Biochemist: What is the starting design, and how does it sit on its target?

Structural biologist: It is a 79-residue helical minibinder against the KfrA N-terminal DNA-binding domain-containing protein from Tolumonas. All structures and binding effects here come from computation, not measurement.

The target sequence is: MDEIFRIANQLAANGQPPSTALVKARLRQPVPMATLITAIQRWKQDPEAYKSLGFPGTADAESSAAPQPASPEDQLEMLQRQVEQLQQQVTMLAKRVSLLEQLG

The starting binder is: SNMSREEFLREVEAHRRFYEENPEDLRFYVGILREHPEWAEYAFRAAKLYLRDPEAMGLPEETLAALLILYTVAKMMQQ

In silico complex, binder last:
Amino acid sequence: MDEIFRIANQLAANGQPPSTALVKARLRQPVPMATLITAIQRWKQDPEAYKSLGFPGTADAESSAAPQPASPEDQLEMLQRQVEQLQQQVTMLAKRVSLLEQLG
Amino acid sequence: SNMSREEFLREVEAHRRFYEENPEDLRFYVGILREHPEWAEYAFRAAKLYLRDPEAMGLPEETLAALLILYTVAKMMQQ
Repeated sequence: MDEIFRIANQLAANGQPPSTALVKARLRQPVPMATLITAIQRWKQDPEAYKSLGFPGTADAESSAAPQPASPEDQLEMLQRQVEQLQQQVTMLAKRVSLLEQLG
Repeated sequence: SNMSREEFLREVEAHRRFYEENPEDLRFYVGILREHPEWAEYAFRAAKLYLRDPEAMGLPEETLAALLILYTVAKMMQQ
């Protein structure tokens, strides 16, 4: 949860509304979509409550010091990666659907 | 293992409300479905099977999450 809030803080500092696609692209580990939705909703209800968490910071992050956005090309690459991940799931879904339709 | 039929429908409604309040998320997925209209077809077929027998579908968690997103957004585009 806290990492989602830190990512939302970073996106907002860069002038971007937090979206599930942008947050998911920056997460180090996958989270359930329901968790992501709940966290973004909470953050949007009171962004000030989460400011003290700072920005995403693993061991090497500089706390609250990265207001500069990634280049437009970097953001496009991150979103394209999300589309590619979604494509992988659609491929799996299509195979499962076809299999079950043949069996029944 | 996966969501019950009732849980699935509840998650679809939660996704719909979220997209209504968060147009950036909606625009992103609408854009994807406009580029890949066949993905909406897969989502409708998969949701039909899931609602018929969730246990038989047995989707991995990430695949079920993708189904929830695509099915919800595809339904919203029909309105």

Binder helices 2, 3 and 4 lie along the target's last helix, covering Leu86, Val90, Leu93 and Val97, and binder Arg45 forms a salt bridge with target Glu101. Binder helix 1 meets a second patch, around target Thr20 and Ile37.

Biochemist: What is the expected effect on binding of the binder swaps Met57Trp + Glu61Phe?

Structural biologist: They are expected to diminish it, so the start stays. Loop residue Met57 touches target Leu100 and hydrogen-bonds through its backbone to target Arg96. Tryptophan covers more surface but loses that bond. Phe61, in helix 4, only grazes target Pro32. Either swap could be responsible.

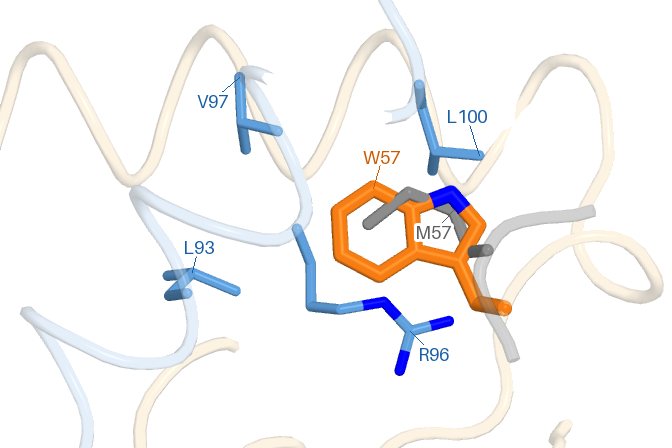
Met57Trp near target Leu93, Arg96, Val97 and Leu100, with the old side chain gray, the new one orange and target residues blue, as in all close-ups. Here and below, any dashes link polar atoms that lie close in one sampled model; only those that persist from model to model count as bonds in the text.

Biochemist: Is Tyr29His + Leu49Asn predicted to be a stronger binder?

Structural biologist: No, a far weaker one in the prediction, and we drop it. Tyr29 in helix 2 rests on target Leu86, and Leu49 in helix 3 on target Val97. The variant has no reliable placement, so I can only infer that more polar side chains suit these greasy spots poorly.

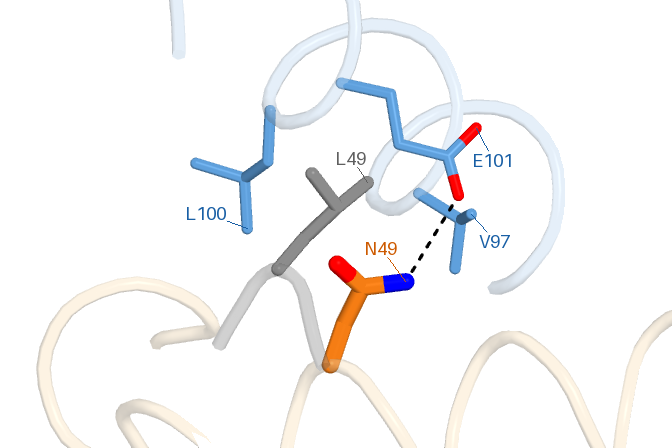
Leu49Asn near target Val97, Leu100 and Glu101.

Biochemist: Tell me whether Ile32Tyr + Arg45Phe affects binding.

Structural biologist: It seems to: predicted binding weakens greatly, and neither swap is kept. Ile32 in helix 2 fits against target Val83 and Leu86, where tyrosine may be too large. Phenylalanine in helix 3 cannot make Arg45's salt bridge. No trustworthy arrangement emerges to test either idea.

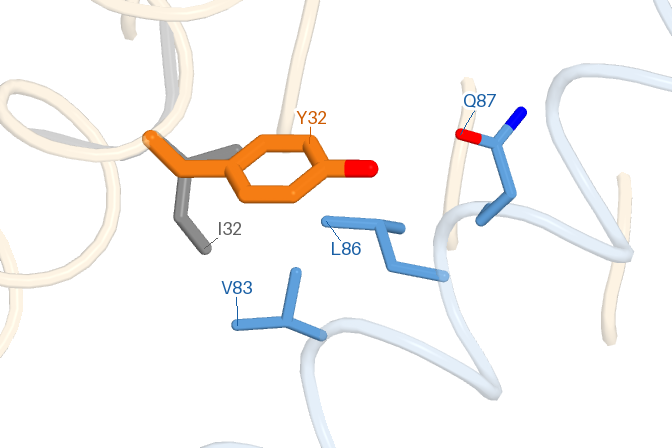
Ile32Tyr near target Val83, Leu86 and Gln87, with the variant laid onto the earlier pose.

Biochemist: Would Thr63His strengthen the binder's modelled grip?

Structural biologist: No, it weakens the modelled grip drastically, so threonine stays. From helix 4, Thr63 hydrogen-bonds to target Gln89 through both side chain and backbone, and touches target Leu93. The variant finds no convincing position, suggesting that a ring cannot replace the small hydroxyl-bearing side chain.

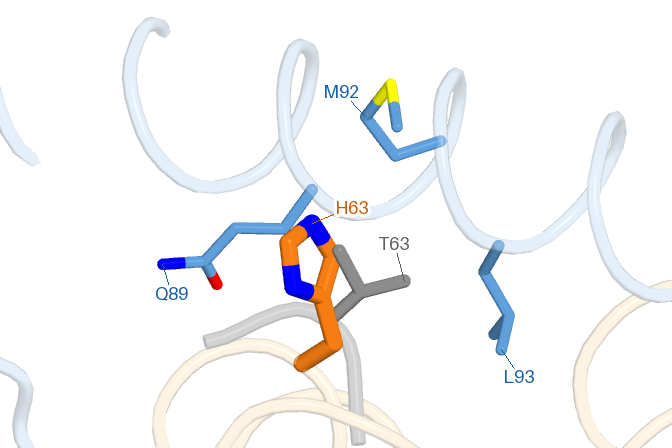
Thr63His near target Gln89, Met92 and Leu93.

Biochemist: What effect is expected from Ala66Leu + Ile69Arg?

Structural biologist: Binding is expected to fall sharply, leaving the start as the best design so far. In helix 4, Ala66 sits against target Gln89 and Ile69 against target Met33. Added bulk or a charge on a nonpolar contact could each hurt, but the variant's placement is too uncertain to tell.

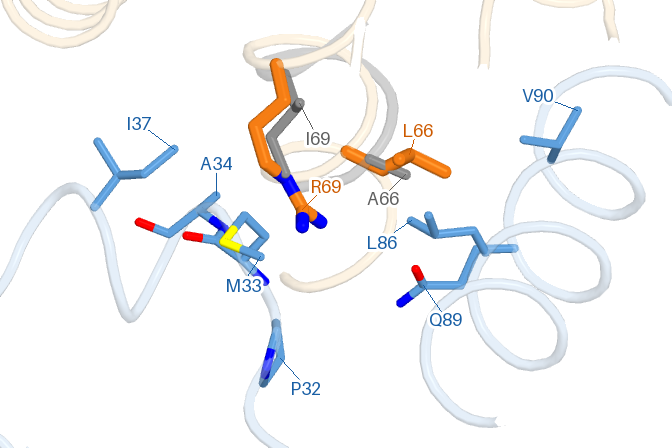
Ala66Leu + Ile69Arg near target Met33, Ile37, Leu86 and Gln89.

Biochemist: Is Phe18Tyr + Gly58Glu predicted to bind more strongly?

Structural biologist: Yes, stronger in the prediction, and it becomes the best design so far. Phe18 in helix 1 lies among target Thr20, Ile37, Ile40 and Gln41. With tyrosine the binder shifts, and the ring meets target Pro32 and Thr35. Binder Met3, Glu11 and Ala14 gain contacts around target Pro32 and Met33, while binder Asp25 leaves target Thr20. Loop position 58 only brushes target Arg96 either way. The hydroxyl may favor the new seating, though neither swap is tested alone.

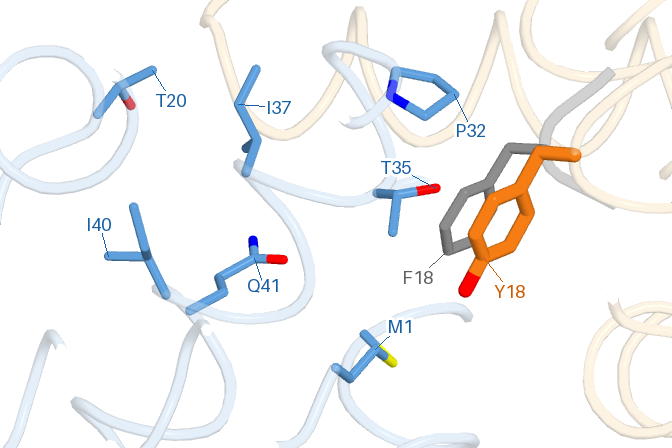
Phe18Tyr near target Thr20, Pro32, Thr35 and Ile37.

Biochemist: Does Met57Lys + Glu62Asp affect how that design binds?

Structural biologist: It seems to: modelled binding weakens greatly, so we discard it. Lysine loses Met57's contacts with target Arg96 and Leu100, perhaps repelled by the arginine. In helix 4, Glu62's hydrogen bond to target Gln41 goes, and the shorter aspartate touches target Gln89. Binder Leu59 and Pro60 also lose hydrophobic contacts.

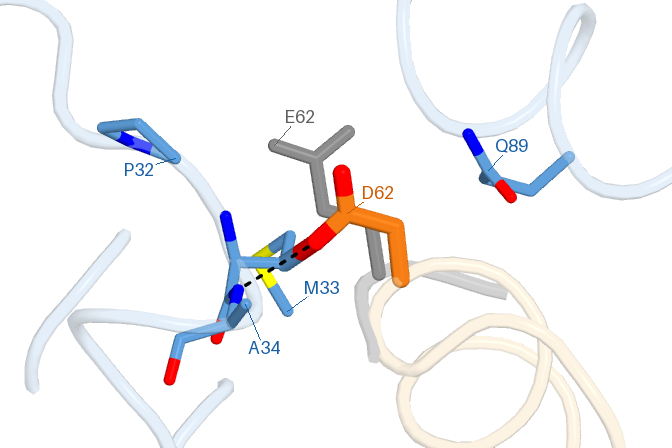
Glu62Asp near target Pro32, Met33 and Gln89, with the old binder laid onto the new pose.

Biochemist: Would Ala14Leu tighten the predicted grip?

Structural biologist: No, the predicted grip loosens, and alanine stays. Ala14 in helix 1 touches target Pro32, and leucine reaches target Pro30 as well. However, binder Glu62 and Leu68 come away from target Gln41 and Ala34, so the extra bulk may unseat helix 4.

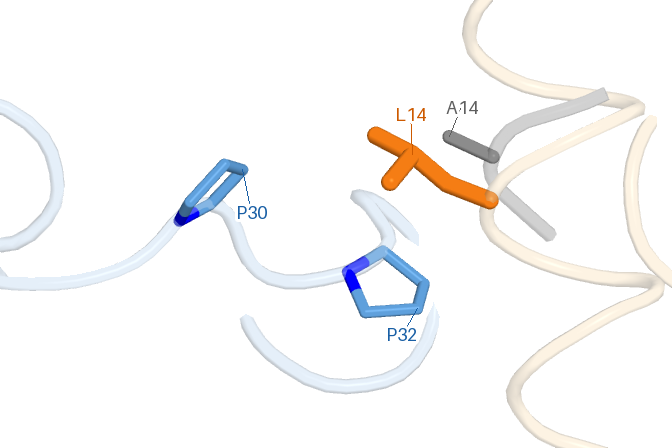
Ala14Leu near target Pro30 and Pro32.

Biochemist: What is the expected effect of His15Leu + Tyr42Val?

Structural biologist: It is expected to enhance binding, and this is now the best design so far. In helix 1, His15 touches target Pro32 and hydrogen-bonds to the backbone of target Ala34, whereas leucine nestles against target Ala34 and Ile37. In helix 3, valine trades Tyr42's contact with target Val90 for Leu93, keeping Ala94. Binder Glu11 and Tyr19 gain hydrogen bonds. Compact aliphatic groups may fit better, but I cannot divide the credit.

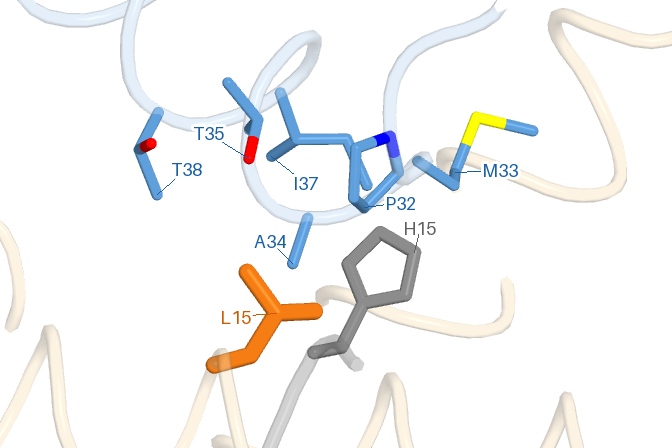
His15Leu near target Pro32, Ala34, Thr35 and Ile37.

Biochemist: Is the Leu15Phe variant a stronger binder in the prediction?

Structural biologist: No, it's predicted to be much weaker, so leucine remains. The ring keeps target Ile37 but exchanges Ala34 for Met33. The binder shifts, its Met3 and Glu11 leaving target Met33 and its Tyr18 returning to target Thr20. A large, rigid ring seems to fit this spot badly.

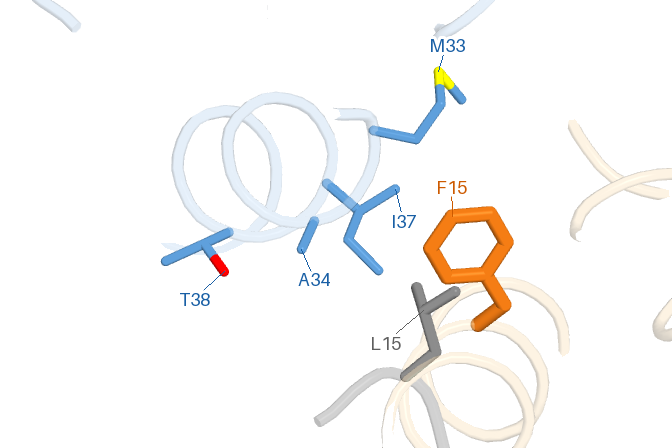
Leu15Phe near target Met33, Ala34, Ile37 and Thr38.

Biochemist: Tell me whether Ala65Gln affects predicted binding.

Structural biologist: It doesn't appear to, and we keep alanine. Ala65 in helix 4 touches target Thr20 and Ile37. Glutamine instead hydrogen-bonds to target Lys24 and the backbone of target Val31. The binder shifts and its Met3 and Glu11 lose target Met33, so gains and losses may cancel.

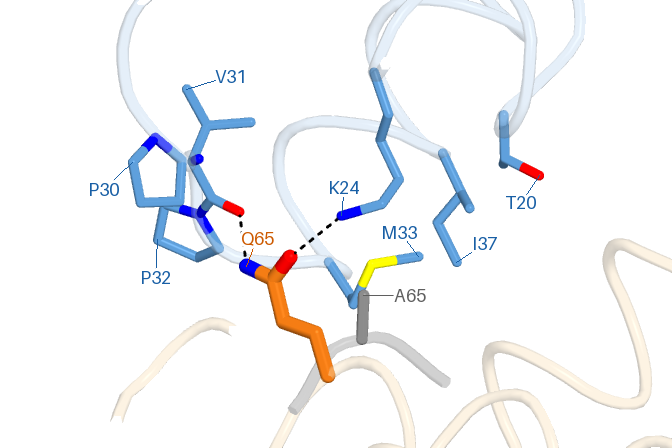
Ala65Gln near target Thr20, Lys24, Val31, Met33 and Ile37.

Biochemist: Would Leu49Asn + Leu70Ala strengthen the modelled grip?

Structural biologist: No, it weakens the modelled grip, and both leucines stay. Asparagine only skims target Val97, which Leu49 covers, and alanine in helix 4 loses Leu70's hold on target Leu86. Both swaps strip hydrophobic surface from the target's last helix, which probably explains the decline.

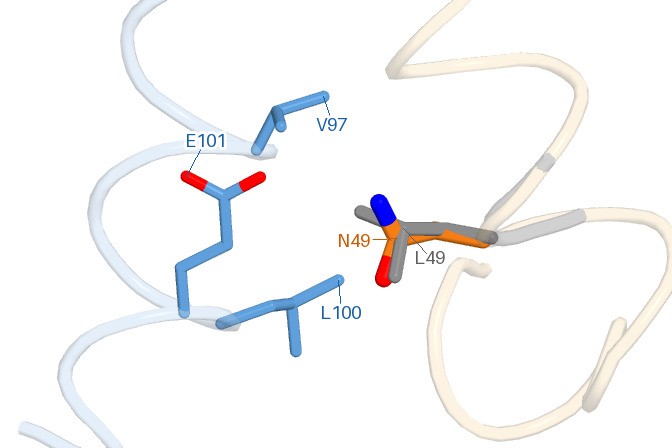
Leu49Asn near target Val97, Leu100 and Glu101.

Biochemist: What should I expect from Asp25Lys + Arg45Lys?

Structural biologist: Little change in binding is expected, and neither is adopted. Asp25 in helix 2 hydrogen-bonds to target Gln41 and Gln45, while lysine there touches target Met1 instead. Binder Lys45 keeps target Val97 but loses the salt bridge to target Glu101. Those polar links look dispensable, unless new helix 1 contacts with target Pro32 compensate.

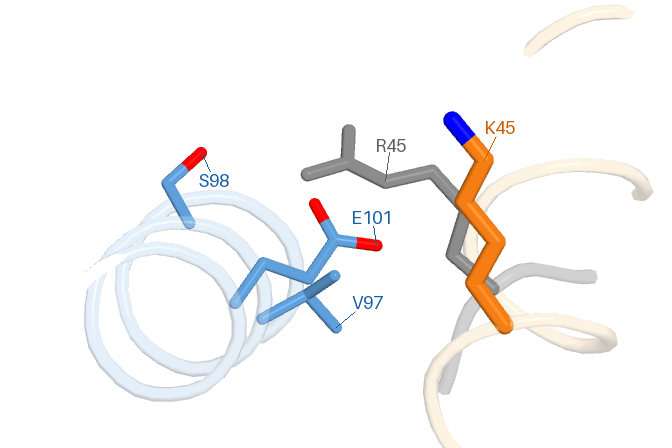
Arg45Lys near target Val97, Ser98 and Glu101.

Biochemist: Is Ile69Phe + Leu70Val predicted to bind more strongly?

Structural biologist: No, it's far weaker in the prediction, so we leave it. Ile69 now rests on target Ile37, whereas phenylalanine lies against target Gln41 and Leu86. The shorter Val70 loses target Leu86, and binder Asp25 loses its hydrogen bonds. The pair stays hydrophobic, so shape probably matters too.

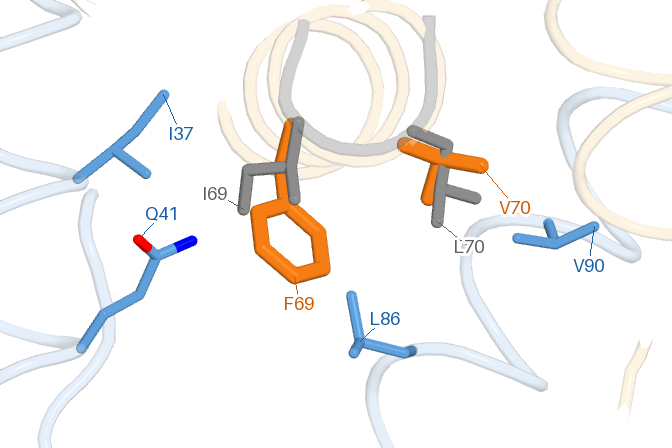
Ile69Phe + Leu70Val near target Ile37, Gln41, Leu86 and Val90.

Biochemist: Does Glu61Thr + Glu62Gln affect binding?

Structural biologist: Not appreciably in the prediction, so both glutamates stay. In the best design so far, Glu61 forms a salt bridge with target Lys24, and Glu62 hydrogen-bonds to target Ser19. The binder shifts, bringing its Thr61 to target Pro30 and Val31 and its Gln62 to target Pro30 and Gln89. Neither charge seems essential.

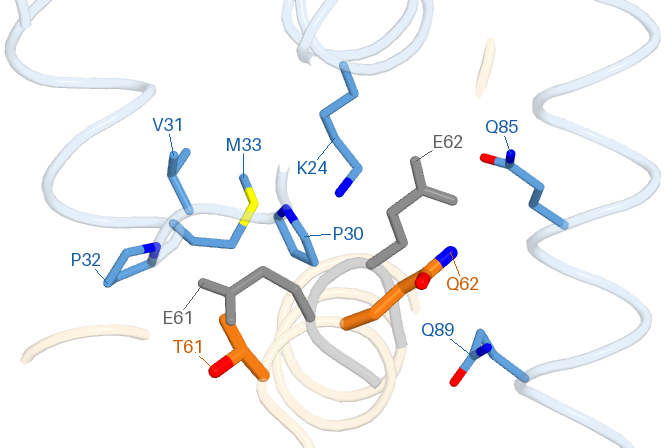
Glu61Thr + Glu62Gln near target Lys24, Pro30, Val31 and Gln89.

Biochemist: Would Met57Phe strengthen the predicted grip?

Structural biologist: No, predicted binding weakens, and methionine stays. Met57 touches target Leu100, and phenylalanine adds target Arg96 and Val97, so the contacts don't explain the loss. Taken with the tryptophan and lysine variants, it suggests this loop prefers a flexible, uncharged side chain.

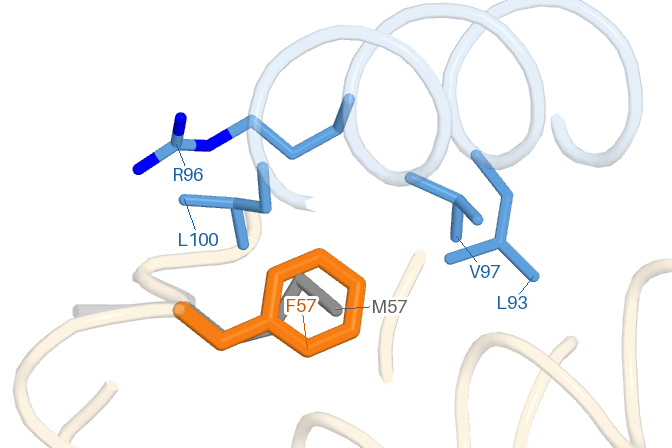
Met57Phe near target Leu93, Arg96, Val97 and Leu100.

Biochemist: What is the expected effect of Leu15Gln?

Structural biologist: It is expected to enhance binding, making this the best design so far. Leucine lies against target Ala34 and Ile37, while glutamine touches target Pro32 and hydrogen-bonds to target Thr35. Binder Ala14 and Tyr18 regain target Pro32, although binder Glu11 and Tyr19 each lose a hydrogen bond. Glutamine probably suits this partly polar patch by offering an amide without a bulky ring.

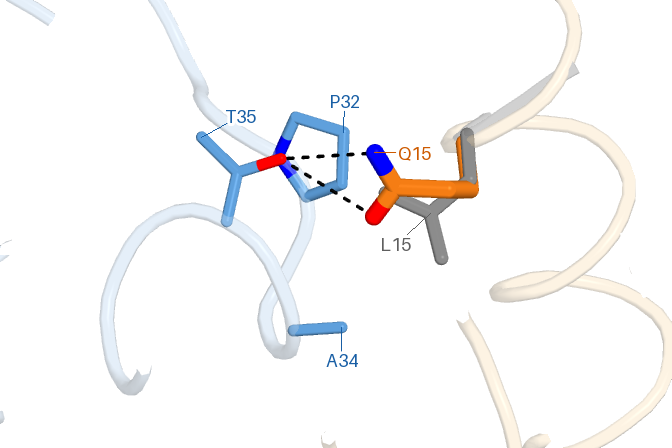
Leu15Gln near target Pro32, Ala34 and Thr35, with the old binder laid onto the new pose.

Biochemist: Is Glu62Thr + Ala65Met a stronger binder in the prediction?

Structural biologist: No, it's predicted to be much weaker, and we drop it. Glu62 here touches target Gln41, while threonine scarcely reaches target Gln89. Methionine exchanges Ala65's contacts with target Ala34 and Ile37 for Met33, and the binder shifts. Since the glutamine variants at both positions are tolerated, a shortened side chain at 62 may be the trouble, though that isn't isolated.

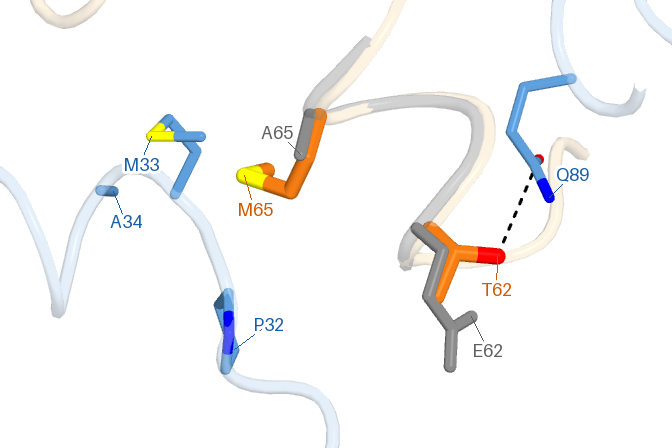
Glu62Thr + Ala65Met near target Met33, Ala34 and Gln89, with the old binder laid onto the new pose.

Biochemist: Tell me whether Glu58Pro + Glu61Asp affects predicted binding.

Structural biologist: It doesn't appear to, and neither is kept. Where Glu58 only brushes target Arg96, Pro58 makes a backbone hydrogen bond to it. The shorter Asp61 nearly loses Glu61's contact with target Ile37. The two changes may offset each other.

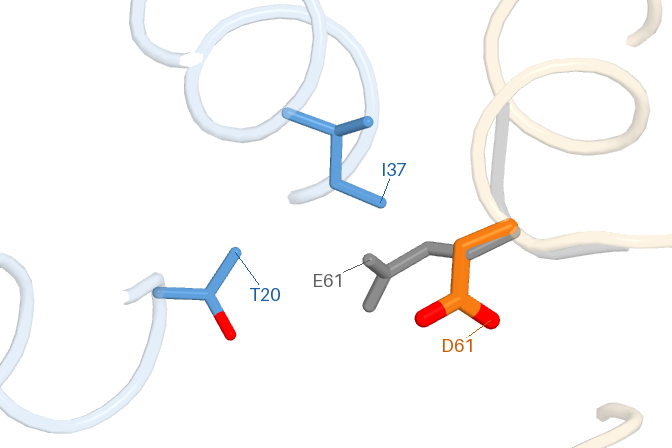
Glu61Asp near target Thr20 and Ile37.

Biochemist: Which design is best overall?

Structural biologist: The one carrying His15Gln + Phe18Tyr + Tyr42Val + Gly58Glu. It is predicted to bind far better than the start, with a confidently modelled interface.

Its sequence is: SNMSREEFLREVEAQRRYYEENPEDLRFYVGILREHPEWAEVAFRAAKLYLRDPEAMELPEETLAALLILYTVAKMMQQ

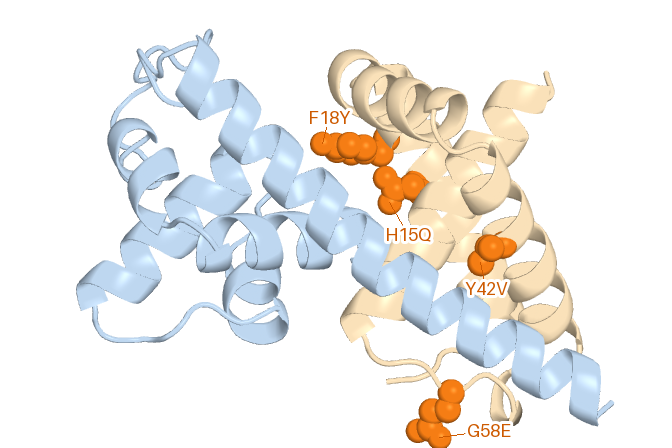
The whole final complex, with the target pale blue, the binder pale orange and side chains that differ from the start as orange spheres.

Biochemist: So what does this target want from a binder?

Structural biologist: The predictions favor hydrophobic cover along its last helix, from Val83 to Leu100, supplied by binder Phe28, Tyr29, Ile32, Trp39, Val42, Leu49, Met57, Leu67 and Leu70. Within that surface, they favor a small hydrogen-bonding threonine at binder position 63, facing target Gln89, and flexible methionine at 57.

At the second patch, target Pro32 to Thr35, they favor a small residue at binder position 14, glutamine at 15 and, with less certainty, tyrosine at 18. Binder Ile69 lies alongside, against target Ala34. Positions 25, 58 and 61 look more forgiving, as does lysine at 45.

The predictions argue against leucine at binder position 14, phenylalanine at 15 or 57, and histidine at 63. Paired swaps also caution against shortening 62 or 70, making 49 polar, or putting a ring or charge at 69. Touching more of the target does not by itself improve predicted binding.